# Antibody recognition of a retrovirus-related Pol polyprotein

The target was the retrovirus-related Pol polyprotein from transposon TNT 1-94 (NPAAA clade), possibly a single domain of it.

Target sequence: MDNYPNISSYCQELKTLSDQLSNVGAPVSNQRLVLQLIAGLNENYDCVATFIQQRNPLPPFYEARSRLILEETRKAKQVTAIAIALLTPPSSPPTVPTMMPLPMDEI

Starting antibody Fv, with each chain numbered sequentially: VH: QVQLVESGGGVVQPGRSLRLSCAASGFTLSNYAMHWVRQAPGKGLEWVAIIFLDPSLKYYADSVKGRFTISRDNSKNTLHLQMNSLRAEDTAIYYCARLPPDYDGYGDNIYMDVWGQGTTVTVSS VL: QSVLTQPPSVSEAPRQRVTISCSGSSSNIGSDGVNWYQQFPGKAPKLLIYYNNKRPSGVSDRFSGSKSGTSASLAISGLQSEDEAYYYCAAEDYSKLKEVFGGGTKLTVL

Structure prediction before any mutation:
Amino acid sequence: MDNYPNISSYCQELKTLSDQLSNVGAPVSNQRLVLQLIAGLNENYDCVATFIQQRNPLPPFYEARSRLILEETRKAKQVTAIAIALLTPPSSPPTVPTMMPLPMDEI
Amino acid sequence: QVQLVESGGGVVQPGRSLRLSCAASGFTLSNYAMHWVRQAPGKGLEWVAIIFLDPSLKYYADSVKGRFTISRDNSKNTLHLQMNSLRAEDTAIYYCARLPPDYDGYGDNIYMDVWGQGTTVTVSS
Amino acid sequence: QSVLTQPPSVSEAPRQRVTISCSGSSSNIGSDGVNWYQQFPGKAPKLLIYYNNKRPSGVSDRFSGSKSGTSASLAISGLQSEDEAYYYCAAEDYSKLKEVFGGGTKLTVL
Repeated sequence: MDNYPNISSYCQELKTLSDQLSNVGAPVSNQRLVLQLIAGLNENYDCVATFIQQRNPLPPFYEARSRLILEETRKAKQVTAIAIALLTPPSSPPTVPTMMPLPMDEI
Repeated sequence: QVQLVESGGGVVQPGRSLRLSCAASGFTLSNYAMHWVRQAPGKGLEWVAIIFLDPSLKYYADSVKGRFTISRDNSKNTLHLQMNSLRAEDTAIYYCARLPPDYDGYGDNIYMDVWGQGTTVTVSS
Repeated sequence: QSVLTQPPSVSEAPRQRVTISCSGSSSNIGSDGVNWYQQFPGKAPKLLIYYNNKRPSGVSDRFSGSKSGTSASLAISGLQSEDEAYYYCAAEDYSKLKEVFGGGTKLTVL
């Protein structure tokens, strides 16, 4: 499978192929489409792929896609937060870069 | 038989908050992805938000991100839209709509098969 | 500024056929199914066509949908006065990761 720049482009290619098959009378089941989606993921998505596969029945393609994009966004925020922390001067008061929203009661 | 009924609309000043509710009957709401769609006076349809079967999966239109929160209460079979920091451009009829699960295996498209009657929100001074 | 482009209005005589166009891009209509909604004045929208050409139970076979490339079309045959309404196309947009609507088309039956 060719490398794709992001989850959205990968999912778009799979959905385009599925729609083309449907248009010629050879529709792809949701189960096959979701399993194919998972099979083409790299190891950075192994945990979320396992989470998707635990559903019985498997989730709709659009929900599986949405979960993968959420994970991609979390990974990108994590990289940005690490970069900010490395640029913070050592003498600064300790701050925790936000990887996720902090609880409202945190000071 | 299958029905959605919105409530909680009204007239409010800019910057205020409203909470919309959508009561589902004839089906279990937690088995469906659910949408909010709005329509400004004399205008077309604008998608607002979706909540999936997993309620942690939520998406919003750019025009409402950070101000609106979609949620549901499975014990009351209701969908909600919390609308904060309301603006004049949020004036619209708000509809809830159902996305059916397509477990026959061939309809994984996002669409809206059942709509409520709408509730009107007016934001004016 | 709708992501999907529809003509603002179309009109045709009774018992004739009319088509309503919906133009998109490779990130929406080109990749995913198109849905159509009918809305009478003062009423909620109603699903008319889903996934390009499928009709829900209770929708007349006078309504049909099609898609080619990045464009979709709703056809209404045997026009009746009760077909006067607004018609909206919709699709998911993969570049925006959201549902998008056309601007709507007012159908007038002459």

All structures and binding effects described here were computed, and none was measured experimentally.

## Round 1: heavy Leu57Phe, light Ser31Asp and light Leu97Tyr

Heavy Leu57 lay against target Glu63 and Arg67, light Ser31 hydrogen-bonded to target Gln12, and light Leu97 touched target Ile69. Swapping all three was predicted to be strongly deleterious. No reliable binding geometry emerged, so the cause could not be traced, and the starting design remained the current lead.

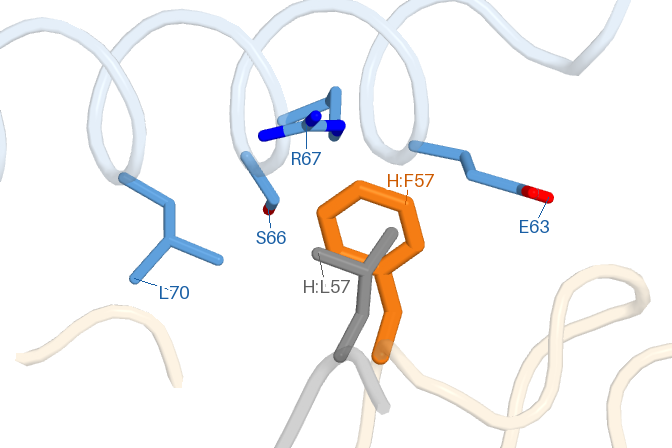
Heavy Leu57Phe near target Glu63, Ser66, Arg67 and Leu70, with the old side chain gray, the new one orange and target residues blue. These views use one predicted model apiece and draw its polar contacts as dashes; a bond that most other predictions lack is treated as absent in the text.

## Round 2: heavy Phe52Lys

Heavy Phe52, in CDR-H2, rested on target Tyr62, Glu63 and Ser66. Lysine there was expected to reduce affinity sharply. The complex could not be modelled with confidence, but a flexible, charged chain was probably a poor substitute for a broad ring on this helix.

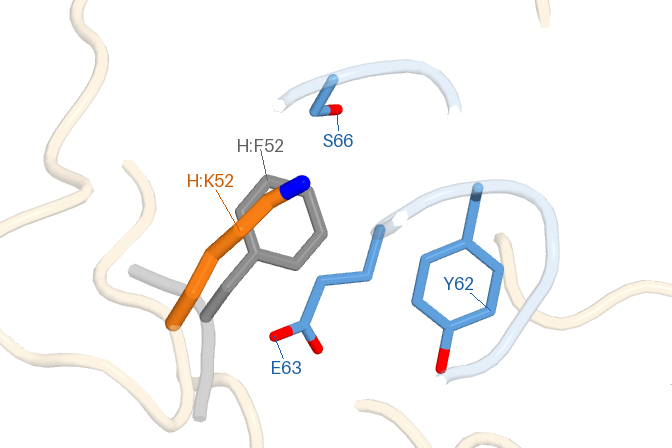
Heavy Phe52Lys, laid onto the earlier pose, with target Tyr62, Glu63 and Ser66.

## Round 3: heavy Leu99Asn and Asp108Gly

In CDR-H3, Leu99 contacted target Tyr62 and Asp108 contacted target Phe61. Predicted binding was greatly improved, and this variant became the current lead.

Both new residues only grazed the target, but heavy Ala33 now met target Tyr62, and the backbone of heavy Pro100 hydrogen-bonded to it. Removing a carboxylate from an aromatic neighborhood may have let the loop settle closer, although neither swap was tested alone.

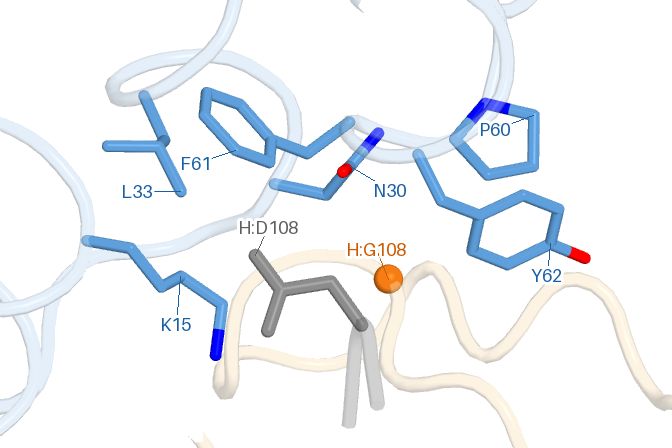
Heavy Asp108Gly with target Asn30, Pro60, Phe61 and Tyr62.

## Round 4: heavy Gly105Asp

Heavy Gly105 skimmed the target stretch from Pro27 to Asn30. The swap was predicted to be neutral and was not kept. Aspartate leaned on target Pro27, and heavy Leu53 reached target Pro60. The position apparently had room for a small side chain but little to gain from this one.

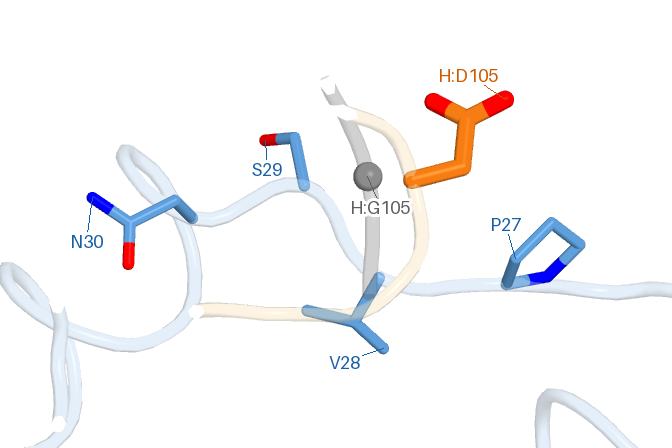
Heavy Gly105Asp beside target Pro27, Val28, Ser29 and Asn30.

## Round 5: light Tyr51Lys

Light Tyr51, in CDR-L2, hydrogen-bonded to target Asp19. With lysine, predicted binding was reduced. Despite its complementary charge, lysine found no lasting partner, and the hydrogen bonds from light Ser26 and Ser31 to target Gln12 and Thr16 disappeared. The rigid tyrosine may have helped seat the light chain.

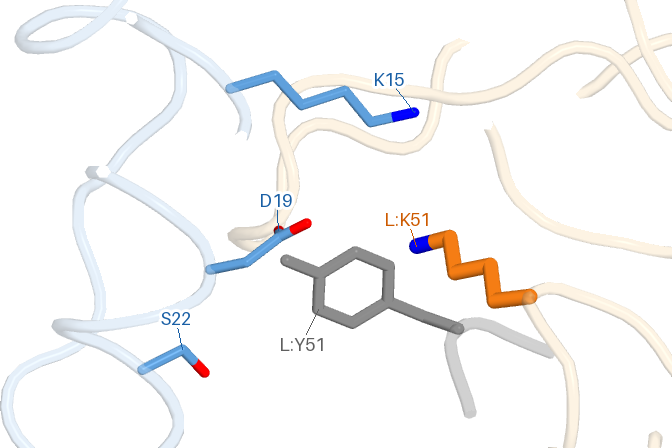
Light Tyr51Lys near target Lys15, Asp19 and Ser22.

## Round 6: heavy Leu53Ile, heavy Asp54Ser and light Tyr94Arg

Heavy Leu53 and Asp54 hydrogen-bonded to target Glu63 through the backbone, and Asp54 formed a salt bridge with target Arg67. Light Tyr94 engaged target Ser8, Cys11, Gln12, Lys15 and Arg65. The combination was expected to reduce affinity.

The backbone bonds to Glu63 survived and Ile53 touched target Pro60, but Ser54 offered Arg67 only a hydrogen bond, and Arg94 reached only Ser8. Losing either the salt bridge or the tyrosine's broad footprint could have been responsible.

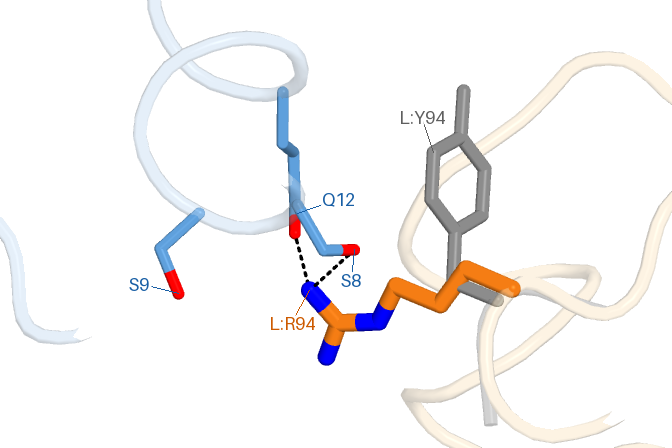
Light Tyr94Arg with target Ser8, Ser9 and Gln12, the old binder laid onto the new pose.

## Round 7: heavy Leu53Ile, Asp54Asn and Gly108Asp

Heavy Leu53 and Asp54 held target Glu63, with Asp54 also pairing with Arg67, while heavy Gly108 brushed target Asn30 and Pro60 to Tyr62. These swaps were predicted to be strongly deleterious.

Asn54 lacked the salt bridge, Asp108 merely grazed target Lys15, and heavy Pro100 lost its bond to Tyr62. This partial reversal of round 3 suggested that glycine mattered, without isolating its effect.

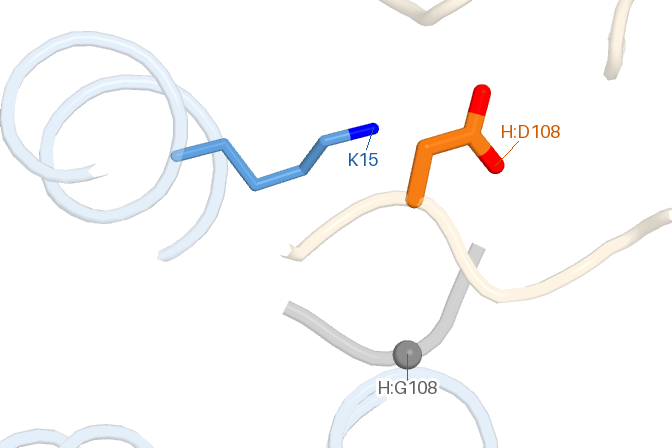
Heavy Gly108Asp near target Lys15, the old binder laid onto the new pose.

## Round 8: heavy Leu57Asp

In the current lead, heavy Leu57 covered target Glu63, Arg67 and Leu70. Predicted binding was greatly reduced by the swap. Aspartate hydrogen-bonded to target Ser66 but gave up all of leucine's contacts, and heavy Leu53 lost its backbone bond to Glu63. The site probably needed nonpolar cover, and a carboxylate near Glu63 may have added repulsion.

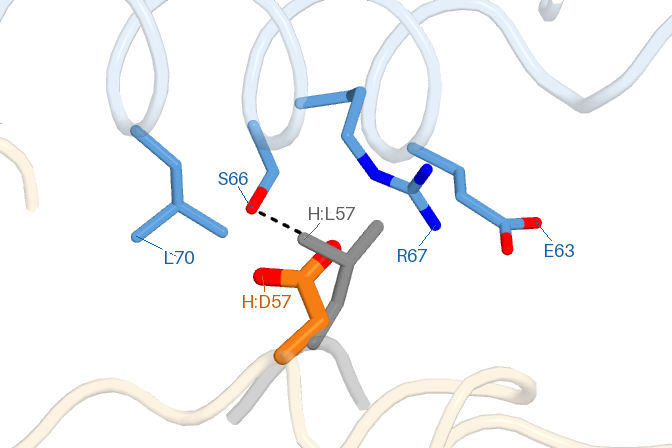
Heavy Leu57Asp with target Glu63, Ser66, Arg67 and Leu70.

## Round 9: heavy Leu53Lys, Gly105Trp and Gly108Trp

The backbone of heavy Leu53 bonded to target Glu63, while the two glycines lightly touched the target around Pro27 and Phe61. The trio was expected to reduce affinity severely. No dependable complex was obtained. Two bulky indoles could have crowded CDR-H3, though the lysine may also have contributed.

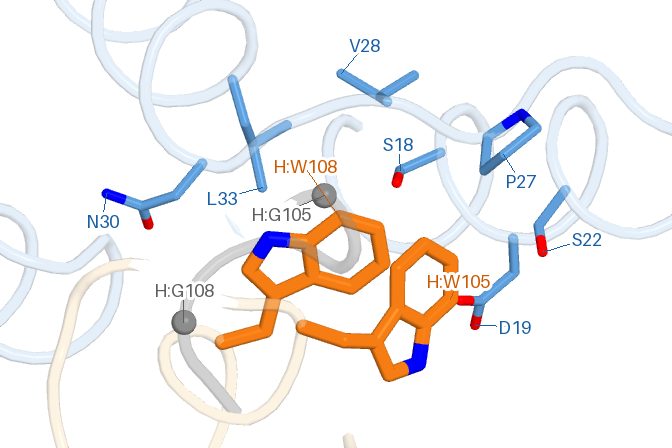
Heavy Gly105Trp and Gly108Trp near target Ser22, Pro27, Val28, Asn30 and Leu33.

## Round 10: heavy Asp54Thr and Tyr103Leu

Heavy Asp54 paired with target Arg67 while sitting near the like-charged Glu63, and heavy Tyr103 lay on target Pro57 and Pro60. The swaps were predicted to be deleterious.

Thr54 gained a hydrogen bond to Glu63 but lost Arg67, and Leu103 left the prolines, scarcely reaching target Asn30. Aromatic rings stack well on proline, so either loss could have mattered.

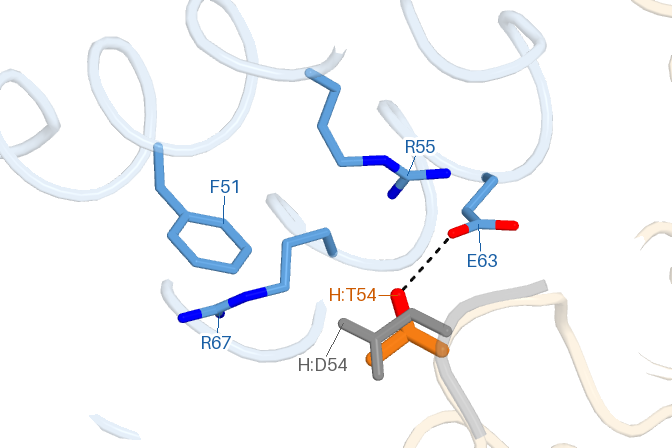
Heavy Asp54Thr with target Phe51, Arg55, Glu63 and Arg67.

## Round 11: heavy Asp54Tyr and Tyr59Leu

Heavy Asp54 supplied the salt bridge to target Arg67, and heavy Tyr59 rested on target Ser66. For this pair, predicted binding was reduced.

Tyr54 lay against target Phe51 and Arg67, and Leu59 touched target Ile107. The new packing apparently did not repay the lost charge pair, a loss shared by every replacement of Asp54, although each came with other swaps.

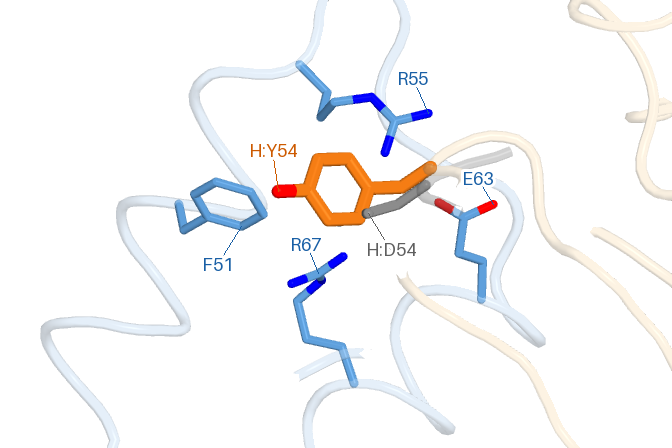
Heavy Asp54Tyr with target Phe51, Arg55, Glu63 and Arg67.

## Round 12: heavy Tyr59Asp

Here heavy Tyr59, the neighbor of target Ser66, was changed alone. The swap was expected to enhance affinity and gave the new current lead. Aspartate made no persistent target contact in this model, so the contacts did not explain the gain.

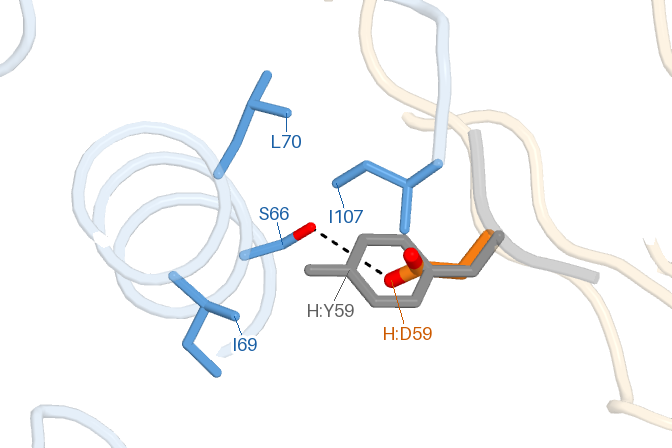
Heavy Tyr59Asp near target Ser66, Ile69, Leu70 and Ile107.

## Round 13: light Asn52Ser

Light Asn52 hydrogen-bonded to target Asp19. Predicted binding was essentially unchanged with serine, and the swap was not retained. Serine made no stable contact, while light Glu92 gained packing against target Arg65. The lost bond seemed dispensable, perhaps because light Tyr51 served the same aspartate.

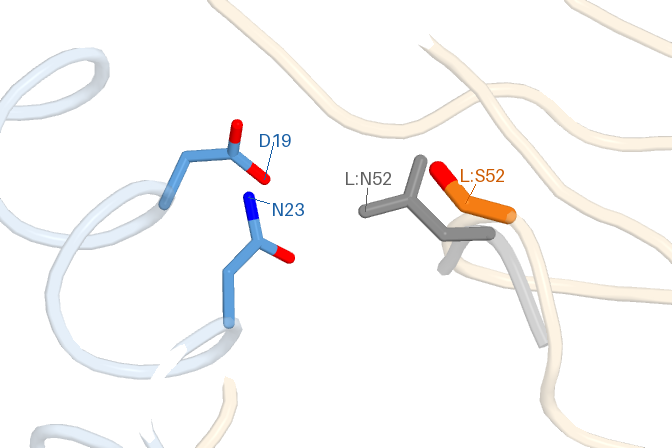
Light Asn52Ser near target Asp19 and Asn23.

## Round 14: heavy Phe52Tyr, Tyr106Ile and Ile110Val

Heavy Phe52 spanned target Tyr62, Glu63 and Ser66, heavy Tyr106 touched target Pro27, and heavy Ile110 touched target Tyr62. Together the swaps were predicted to be beneficial, and all entered the current lead.

Each new residue kept its predecessor's partners. Retaining a ring at 52 while trimming CDR-H3 may have refined the fit, but no single swap could be credited.

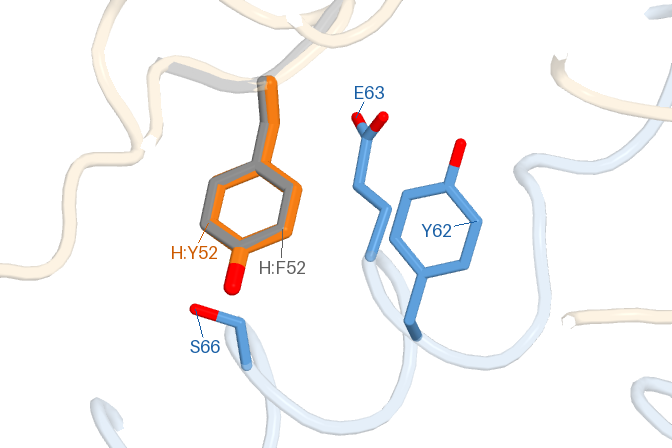
Heavy Phe52Tyr against target Tyr62, Glu63 and Ser66.

## Round 15: heavy Tyr52Thr and Leu57Asp

Heavy Tyr52 covered target Tyr62, Glu63 and Ser66, while heavy Leu57 lay on target Glu63 and Arg67. The pair was expected to reduce affinity greatly.

Thr52 retained only Tyr62, and Asp57 again bonded to Ser66. Heavy Leu53 and Asp54 lost their backbone bonds to Glu63, and heavy Asp59 lost a hydrogen bond to Ser66 seen in the current lead. CDR-H2 appeared to have loosened, but Leu57Asp had been strongly deleterious alone, leaving threonine's share uncertain.

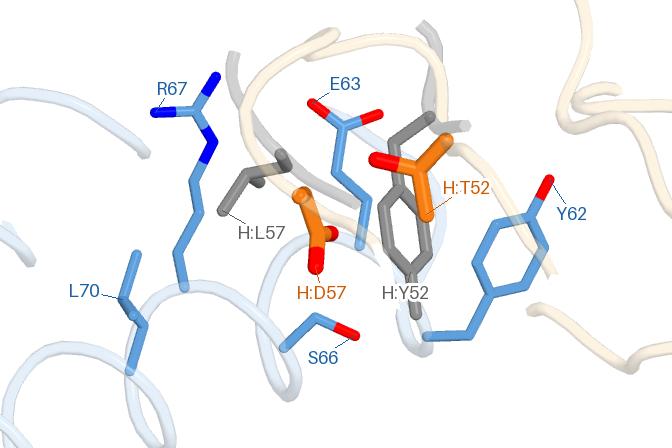
Heavy Tyr52Thr and Leu57Asp with target Tyr62, Glu63, Ser66, Arg67 and Leu70.

## The final design

The best design came from round 14. It carried heavy Phe52Tyr, Tyr59Asp, Leu99Asn, Tyr106Ile, Asp108Gly and Ile110Val, with the light chain unaltered. Its interface was modelled confidently, and its predicted binding was greatly improved over the start.

Final sequence: VH: QVQLVESGGGVVQPGRSLRLSCAASGFTLSNYAMHWVRQAPGKGLEWVAIIYLDPSLKDYADSVKGRFTISRDNSKNTLHLQMNSLRAEDTAIYYCARNPPDYDGIGGNVYMDVWGQGTTVTVSS VL: QSVLTQPPSVSEAPRQRVTISCSGSSSNIGSDGVNWYQQFPGKAPKLLIYYNNKRPSGVSDRFSGSKSGTSASLAISGLQSEDEAYYYCAAEDYSKLKEVFGGGTKLTVL

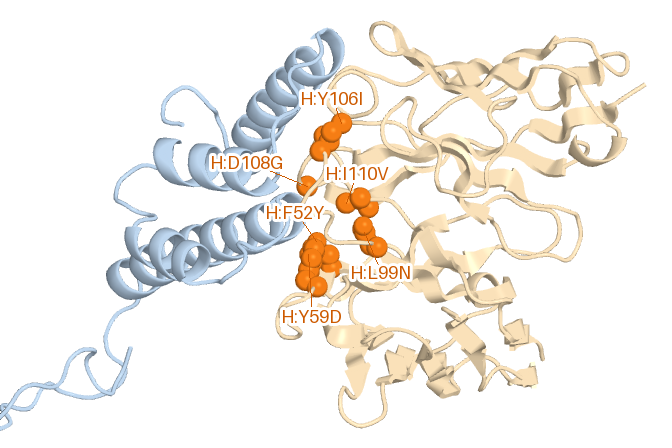
The final complex, with the target pale blue, the binder pale orange and side chains that differ from the start as orange spheres.

## What the target wants from a binder

Along the target helix from Tyr62 to Arg67, the predictions favored an aromatic ring at heavy 52, leucine at heavy 57 and, less certainly, aspartate at heavy 54 to pair with Arg67. Aspartate was preferred to tyrosine at heavy 59.

In CDR-H3, they favored Asn99 together with Gly108, a combination that brought heavy Ala33 and Pro100 onto target Tyr62. The best design also placed Tyr103 on target Pro57, and modest aliphatic residues at heavy 106 and 110 on target Pro27 and Tyr62.

On the light chain, they favored keeping Tyr51 at target Asp19 and probably Tyr94 across Ser8 to Lys15. Light Asp32 and Glu92 formed modelled salt bridges with target Lys15 and Arg65, but were never varied.

The clearest swaps to avoid were lysine at heavy 52 or light 51 and aspartate at heavy 57. Tryptophans at heavy 105 and 108, and a return to aspartate at heavy 108, were disfavored only in combinations. A nearby opposite charge or a new hydrogen bond did not by itself justify giving up a well-seated ring or leucine.